# Notes on a nanobody against a Bradyrhizobium HigB-family toxin

## The starting pose

The target is a HigB-family toxin from unclassified Bradyrhizobium, the toxin half of a type II toxin-antitoxin system. The sequence used here may be one domain of it.

Target sequence: MRIHGHGLMQKFWTNFPDAEKSLRAWFYEAKAASWNMPAELKAHYRHASILKRGRAVFNICGNKYRLVVHINYDAGIVLIGWLGTHADYDNISAEQI

The binder is a nanobody of 118 residues, numbered sequentially along the chain rather than by an antibody scheme.

Starting design: QVQLVESGGGLVQPGGSLRLSCVASGFTFSPYTINWFRQAPGKEREFVAGVQLDVDFTYYADSVKGRFTVSRDDAKNTVYLQMNSLKPEDTGVYYCKRGDDSDYGALWGQGTQVTVSS

Co-folded model of the target and the binder:
Amino acid sequence: MRIHGHGLMQKFWTNFPDAEKSLRAWFYEAKAASWNMPAELKAHYRHASILKRGRAVFNICGNKYRLVVHINYDAGIVLIGWLGTHADYDNISAEQI
Amino acid sequence: QVQLVESGGGLVQPGGSLRLSCVASGFTFSPYTINWFRQAPGKEREFVAGVQLDVDFTYYADSVKGRFTVSRDDAKNTVYLQMNSLKPEDTGVYYCKRGDDSDYGALWGQGTQVTVSS
Repeated sequence: MRIHGHGLMQKFWTNFPDAEKSLRAWFYEAKAASWNMPAELKAHYRHASILKRGRAVFNICGNKYRLVVHINYDAGIVLIGWLGTHADYDNISAEQI
Repeated sequence: QVQLVESGGGLVQPGGSLRLSCVASGFTFSPYTINWFRQAPGKEREFVAGVQLDVDFTYYADSVKGRFTVSRDDAKNTVYLQMNSLKPEDTGVYYCKRGDDSDYGALWGQGTQVTVSS
């Protein structure tokens, strides 16, 4: 996949340094992946949540952090939309990000 | 009834321009992803351009980058594909598609024919 908005990851781990290794691992794995449909993403990341309108939610550092992305499967594009703690995620609507 | 309807196709000379329209009915385009595809005779459908409407993010295939532009009119529930500097290899049926998600299969329009010929 081609990843856009990855500057948000760099900003996030400046404030949450323990996230950097896991976010870098996710980034390189996603960049090397070719998800053509939600089912392929879910097969690759069994604990990811597939949301409406091309959104997906990944767990980072186990249950500590959430990564919300927008995916255009037809274009092979992942746009990073939101990063935060599990608690912060519980207070938002990811389908609206 | 949920549907997409393309229009604006036609016959044009090389170097010419066309503007395609994709109109949604039965649902609101925002916050969906709307993609344009094309299919030449004897070939598979290929991605041309797309927009993630809720974040206003556009993306183009390398073959059309700099020549094609996606735009929107939310009041008309419409996405446009402006096609400039058209080439014979741009000939095909152009489709708009509402992108895949967890709750719905893909939604396709009927297509509009674009023919670029001298």

Nothing here comes from the bench: the structures are computed, and each effect is called from a prediction model's own scoring of the interface.

The modelled site combines target strands (R2, H4, K52, R55, H70, N72, I77, L79) with loop residues R53, D74 and A75. Much of it is basic, with D74 as an acidic spot. Binder CDR1 brings P31 against R53 and N35 into hydrogen bonds with N72 and D74. Framework residues F37 and F47 lie against D74, and F47 also reaches A75. In CDR2, D54 pairs with R55, F57 rests on H4 and L79, and Y59 covers R2, A75 and I77 while hydrogen bonding to R2. In CDR3, K97 pairs with D74, D103 pairs with K52, and D101 lies on K52 and hydrogen bonds to the backbone of R53.

## First probes of the three loops

The first design carries G50D. G50 sits in binder CDR2 and makes only slight contact with target N72. With G50D in place, predicted binding falls sharply, and the parent sequence stays as it was. The model no longer settles on a trustworthy pose, so there are no new contacts to read. A likely reason is that aspartate adds bulk and charge where glycine has no side chain.

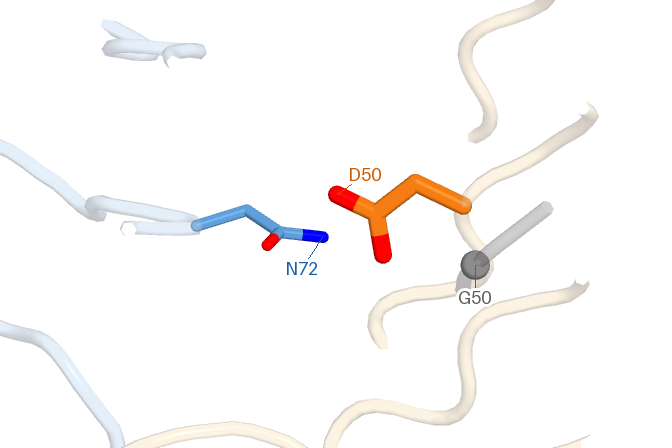
Close-up of G50D, with the old side chain in gray, the new one in orange and target residue N72 in blue. Each close-up shows one of several predicted models, with close polar atoms joined by dashes; the text counts only contacts that most of the models share.

The next design joins two mutations, Y59R/S102L. Y59 in CDR2 hydrogen bonds to R2 and lies on R2, A75 and I77; S102 in CDR3 only grazes L51 and K52. The predicted grip of the Y59R/S102L variant on the target loosens greatly, and the parent sequence is kept. Its placement is too uncertain to interpret. Arginine near the target's R2 could bring charge repulsion, but the pair doesn't show which mutation does the harm.

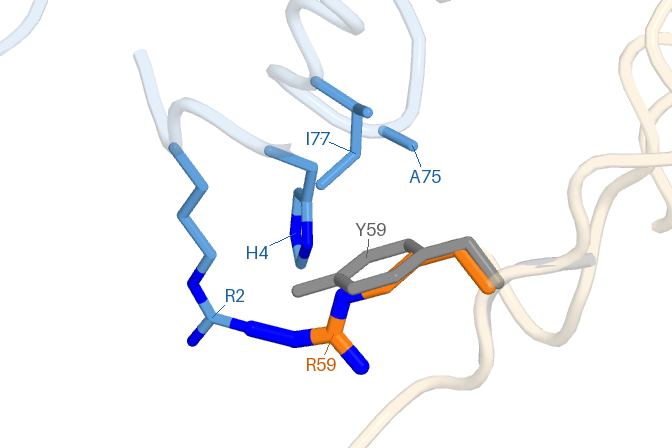
Close-up of Y59R, with target residues R2, H4, A75 and I77.

S102F tests the same CDR3 position alone, replacing a small polar side chain that has only glancing contact with L51 and K52. Predicted affinity class for S102F: compromised, though not drastically. The parent sequence carries on. No dependable pose emerges; perhaps the large aromatic ring is hard to fit here.

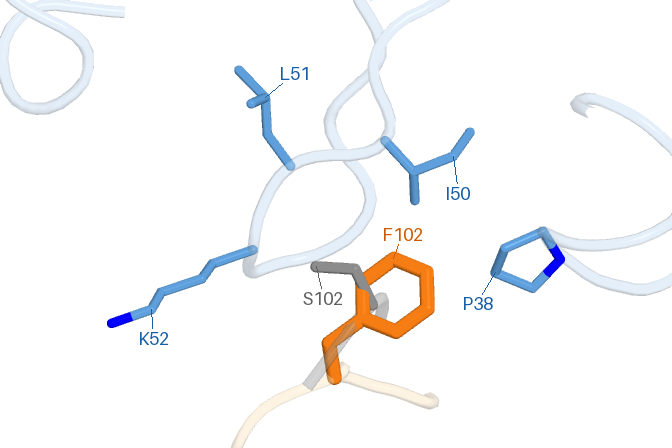
Close-up of S102F, with target residues P38, I50, L51 and K52.

N35K turns to CDR1, where N35 hydrogen bonds to N72 and D74 and lies against D74. The predicted outcome of N35K is a large loss of binding to the target, so N35 remains in the parent sequence. The model cannot place this variant with confidence. Lysine could in principle attract D74, yet it is longer than asparagine, and its size may be the problem.

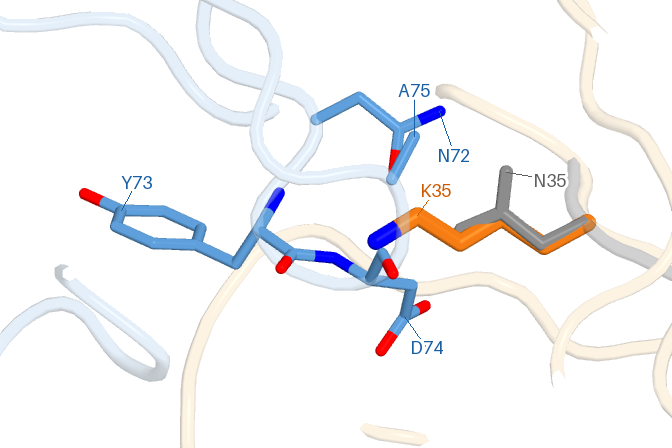
Close-up of N35K laid onto the earlier design's pose, with target residues N72, Y73, D74 and A75.

## CDR3 beside K52 and R53

D101E lengthens an acidic side chain that lies on K52 and hydrogen bonds to the backbone of R53. With D101E in place, predicted binding stays level, and the parent sequence is unchanged. E101 keeps the hydrogen bond and shifts its packing from K52 to R53. Keeping the acid group probably preserves most of what D101 offers.

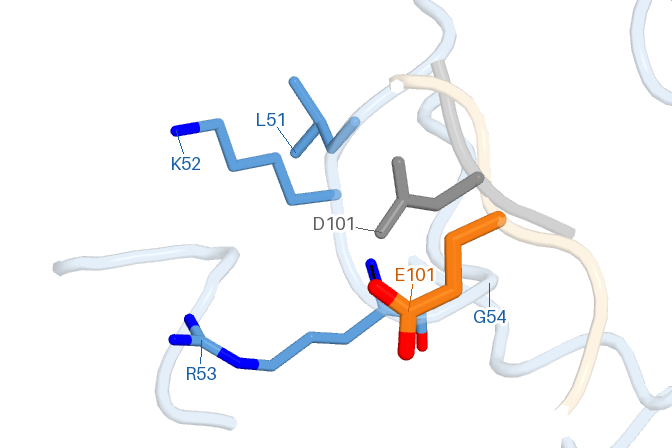
Close-up of D101E, with target residues L51, K52, R53 and G54.

D101S/S102L replaces that same acid with a small polar residue and puts a greasy one beside it, where S102 has only marginal contact with L51 and K52. The predicted grip of the D101S/S102L variant on the target neither tightens nor loosens. The parent sequence stands. S101 now just brushes R53, while L102 settles on I50 and L51. Elsewhere Y59 gains a hydrogen bond to N72 and F47 loses its packing on D74. The new nonpolar contact may offset what the aspartate gave up, though the pair can't prove it.

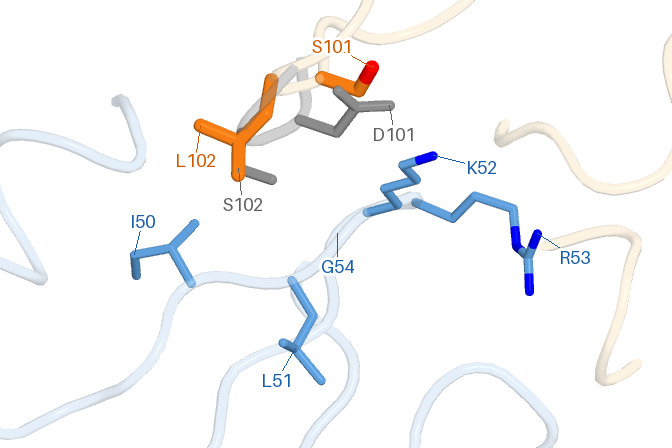
Close-up of D101S/S102L, with target residues I50, L51, K52, R53 and G54.

## CDR2 across the strands, and CDR1 at N72

Q52G strips the side chain from a CDR2 residue that lightly touches H70, I71, N72 and L79. Predicted affinity class for Q52G: compromised, by a clear margin. Q52 stays in the parent sequence. The pose becomes unreliable. Glycine cannot supply side-chain contacts, and it may also loosen the loop.

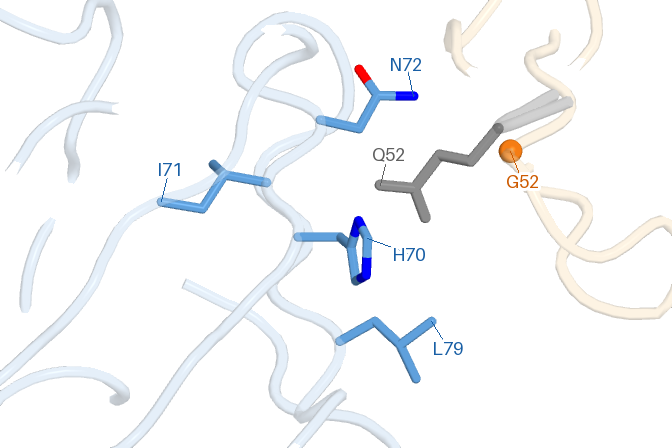
Close-up of Q52G, with target residues H70, I71, N72 and L79.

Y59K returns to the tyrosine that hydrogen bonds to R2 and covers R2, A75 and I77. The predicted outcome of Y59K is no real change in binding to the target, and the parent sequence keeps its tyrosine. K59 still packs on A75 and I77 but places a like charge close to R2. Meanwhile Q52 gains a hydrogen bond to the backbone of H70 and packing on N72, which may compensate.

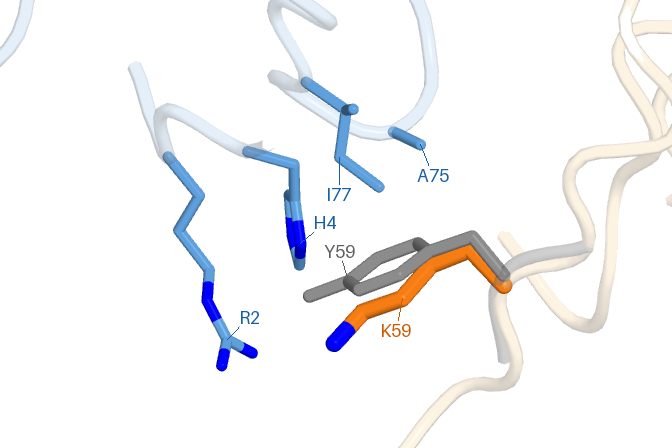
Close-up of Y59K, with target residues R2, H4, A75 and I77.

Y32V/N35H changes two CDR1 residues: Y32, which has no steady target contact, and N35, which holds N72 and D74. With Y32V/N35H in place, predicted binding falls steeply. The parent sequence is retained. Again the pose is not credible. Histidine is bulkier than asparagine, which may matter, but Y32V could contribute too.

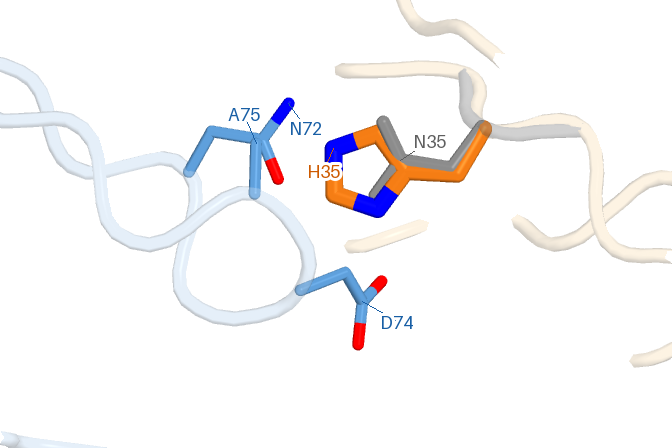
Close-up of N35H laid onto the earlier design's pose, with target residues N72, D74 and A75.

## CDR2 facing H4 and H70

F57Y adds a hydroxyl to the CDR2 ring that rests on H4 and L79. The predicted grip of the F57Y variant on the target tightens, and F57Y enters the parent sequence. Y57 hydrogen bonds to H4 and still packs on L79. Q52 now hydrogen bonds to H70 and packs on it, while D101 loses its hydrogen bond to the backbone of R53. The likely benefit is a polar group added without giving up the aromatic ring.

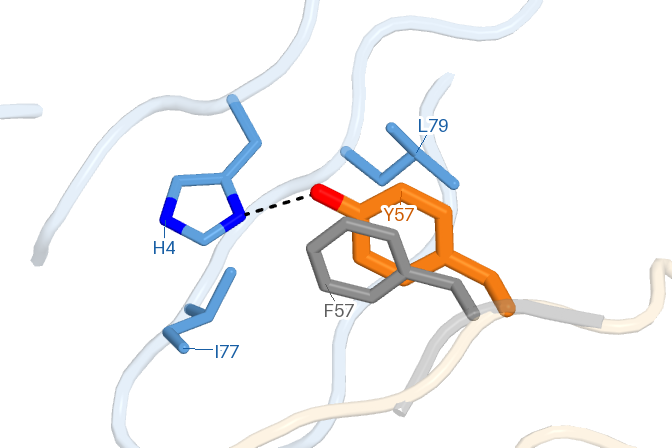
Close-up of F57Y, with target residues H4, I77 and L79.

Y57P replaces that new tyrosine, with its hydrogen bond to H4 and packing on L79. Predicted affinity class for Y57P: severely compromised. The parent sequence keeps Y57. P57 has no steady target contact, and binder D62 loses its salt bridge with R2; new packing by V55 on H70 and D101 on K52 does not make up for it. Proline lacks both the ring and the hydroxyl, a plausible cause.

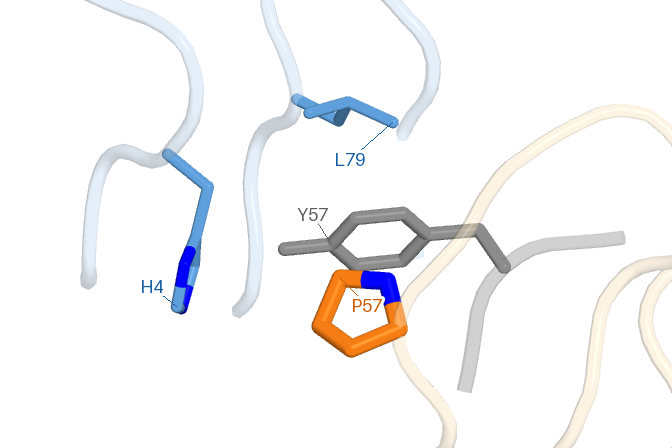
Close-up of Y57P, with target residues H4 and L79.

Q52D swaps a neutral side chain, now hydrogen bonded to H70 and packed on it, for a shorter acidic one. The predicted outcome of Q52D is a gain in binding to the target, and the mutation joins the parent sequence. D52 forms a salt bridge with R55 in place of the H70 contacts. Opposite charges probably suit this basic patch better than the neutral amide.

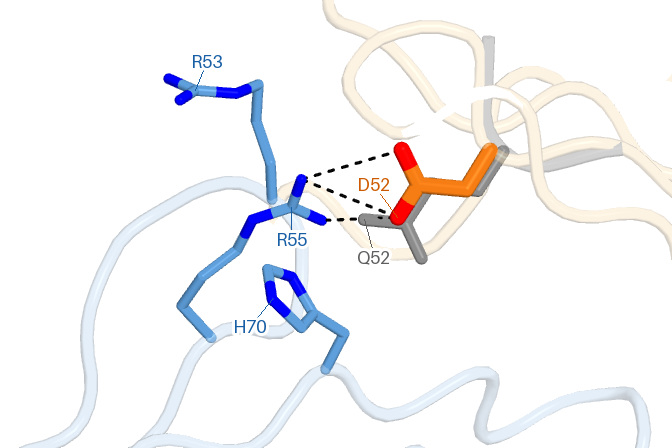
Close-up of Q52D, with target residues R53, R55 and H70.

## The arginine patch and its neighbors

D54I/D101E alters two acids at once. In the current parent sequence, D54 makes salt bridges with both R53 and R55, and D101 hydrogen bonds to the backbone of R53. With D54I/D101E in place, predicted binding stays level, and neither mutation is carried forward. I54 packs on R53, E101 packs on P38 and hydrogen bonds to the backbone of G54, and V55 packs on H70. These new contacts may balance the lost salt bridges, but the separate contributions are unknown.

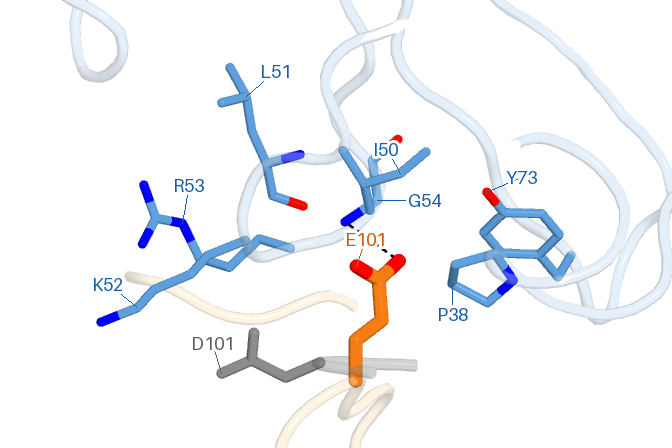
Close-up of D101E from the D54I/D101E design, with target residues P38, I50, L51, K52, R53, G54 and Y73.

N35Q keeps the amide of the CDR1 residue that hydrogen bonds to N72 and D74 and packs on D74, but makes the side chain longer. The predicted grip of the N35Q variant on the target loosens greatly. N35 remains. No pose can be trusted here either. Since the amide is preserved, the added length is the likelier culprit.

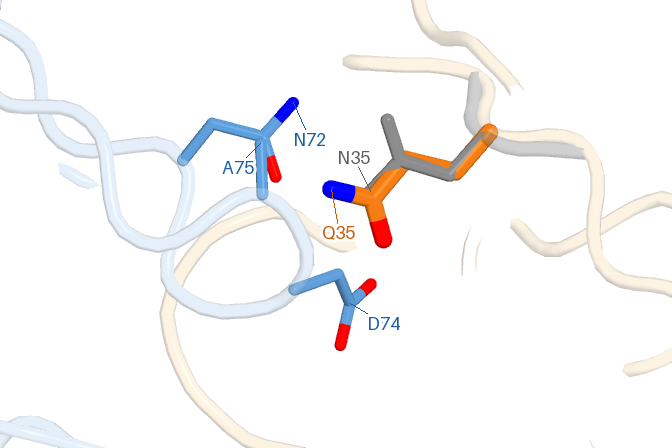
Close-up of N35Q laid onto the earlier design's pose, with target residues N72, D74 and A75.

Y57R puts a long, positively charged side chain where Y57 hydrogen bonds to H4 and packs on H4 and L79. Predicted affinity class for Y57R: severely compromised. The parent sequence holds. R57 only skims L79, and a new D101 contact with K52 is no remedy. As with proline, the aromatic ring is gone, which probably costs the packing.

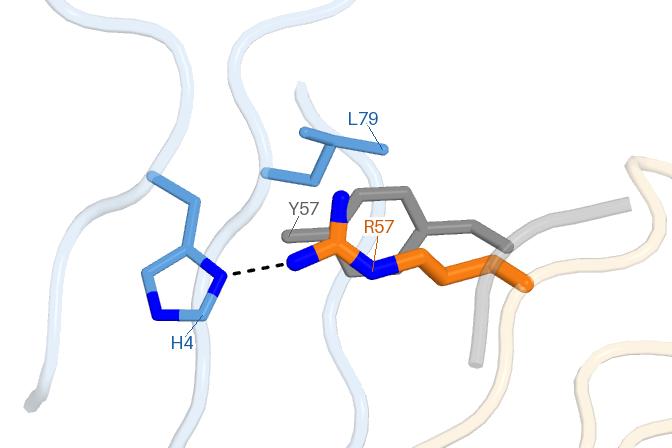
Close-up of Y57R, with target residues H4 and L79.

D101S tests the loss of the CDR3 acid by itself; D101 hydrogen bonds to the backbone of R53. The predicted outcome of D101S is no real change in binding to the target, so the parent sequence continues with D101. S101 has just a faint contact with P38. The hydrogen bond apparently adds little that the remaining interface cannot cover.

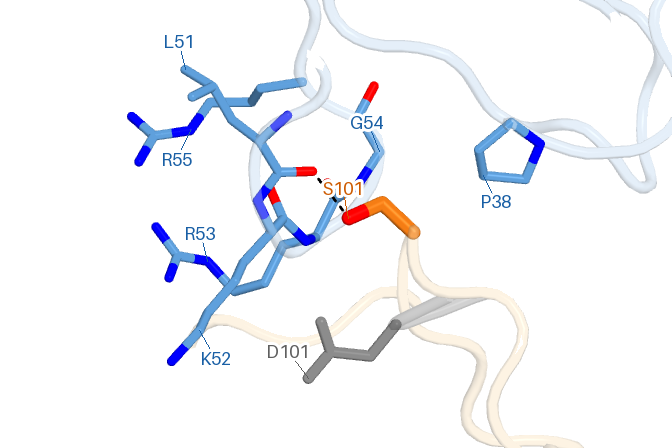
Close-up of D101S, with target residues P38, L51, K52, R53, G54 and R55.

## CDR2 against H70

V55I/G99P pairs a CDR2 mutation with one in CDR3. V55 lightly touches R55, H70 and L79; G99 has no steady target contact. With V55I/G99P in place, predicted binding rises, and both mutations enter the parent sequence. I55 packs on H70 and P99 makes slight contact with D74, although N35 loses its packing on D74 and Y57 its packing on H4. The larger aliphatic side chain may help at H70, but the gain belongs to the pair.

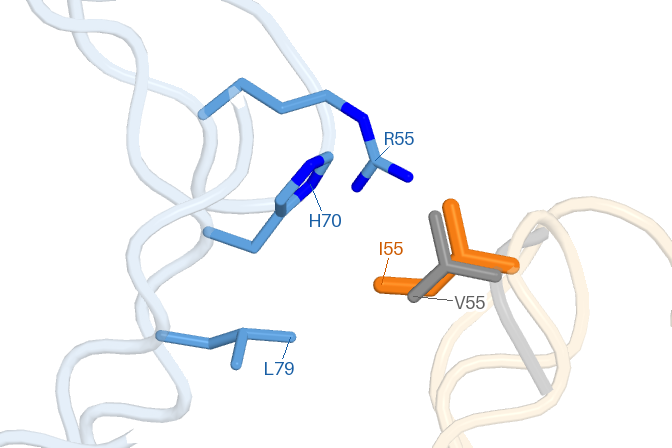
Close-up of V55I, with target residues R55, H70 and L79.

I55Q swaps the new isoleucine, packed on H70, for a polar side chain. The predicted grip of the I55Q variant on the target loosens, and I55 stays in the parent sequence. Q55 still packs on H70 and Y32 gains packing on R53, but D54 loses its salt bridge with R53. That lost charge pairing may explain the drop, along with a poorer match for a nonpolar side chain.

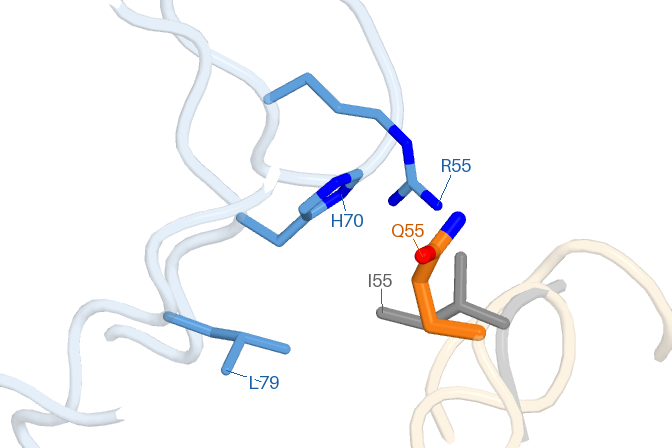
Close-up of I55Q, with target residues R55, H70 and L79.

D54Y/I55T changes neighboring CDR2 residues: D54, in salt bridges with R53 and R55, and I55, packed on H70. Predicted affinity class for D54Y/I55T: compromised. The parent sequence is left alone. Y54 hydrogen bonds to the backbone of Q96 and packs on that residue, while T55 only lightly meets R55, H70 and I97. Losing the acid and shrinking the aliphatic side chain could both hurt; the pair leaves their shares unresolved.

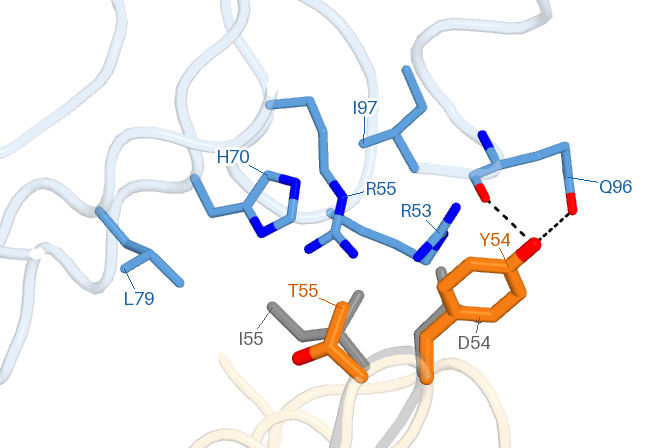
Close-up of D54Y/I55T, with target residues R53, R55, H70, L79, Q96 and I97.

## The finished interface

The best design is the parent sequence carrying Q52D, V55I, F57Y and G99P. Its predicted binding is far better than that of the starting design, and the model is confident in its pose.

Final design: QVQLVESGGGLVQPGGSLRLSCVASGFTFSPYTINWFRQAPGKEREFVAGVDLDIDYTYYADSVKGRFTVSRDDAKNTVYLQMNSLKPEDTGVYYCKRPDDSDYGALWGQGTQVTVSS

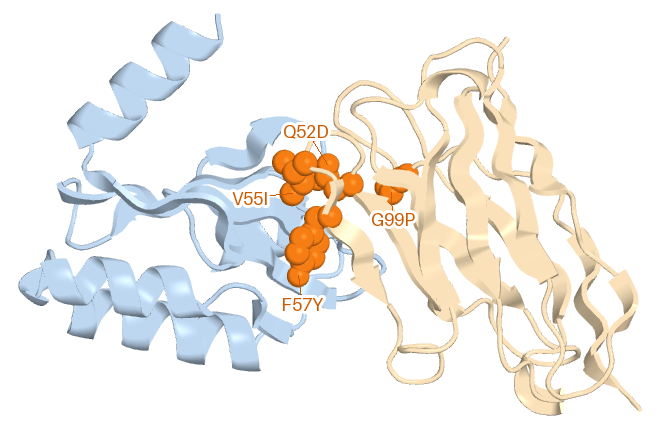
The whole final complex, with the target in pale blue, the binder in pale orange and the side chains that differ from the start as orange spheres.

## What this target wants from a binder

The predictions favor acidic side chains in CDR2 facing the target's R53 and R55. Position 52 does best with aspartate, less well with glutamine and worse with glycine. D54 supports the same patch, but its importance is unsettled: isoleucine is tolerated alongside D101E, while tyrosine appears in a weaker pair with I55T.

Position 57 calls for an aromatic ring, preferably tyrosine, which can pack on L79 and hydrogen bond to H4; proline and arginine are poor choices. At position 55, isoleucine is favored against H70. Glutamine is worse, threonine falls within a losing pair, and the gain over valine came together with G99P.

Position 35 wants asparagine beside N72 and D74. Lysine and glutamine each fail, and histidine fails in a pair, so larger side chains are best avoided. G50 is best left without a side chain, judging by aspartate. Tyrosine serves well at 59, where lysine is tolerated and arginine is suspect but not isolated.

CDR3 position 101 is forgiving: glutamate and serine both hold level. At 102, phenylalanine is unfavorable, while leucine is tolerated beside D101S. K97 facing D74, D103 facing K52, D62 facing R2, and the contacts of P31, F37 and F47 persist in the final model. They are sensible to keep, though none has been tested by mutation.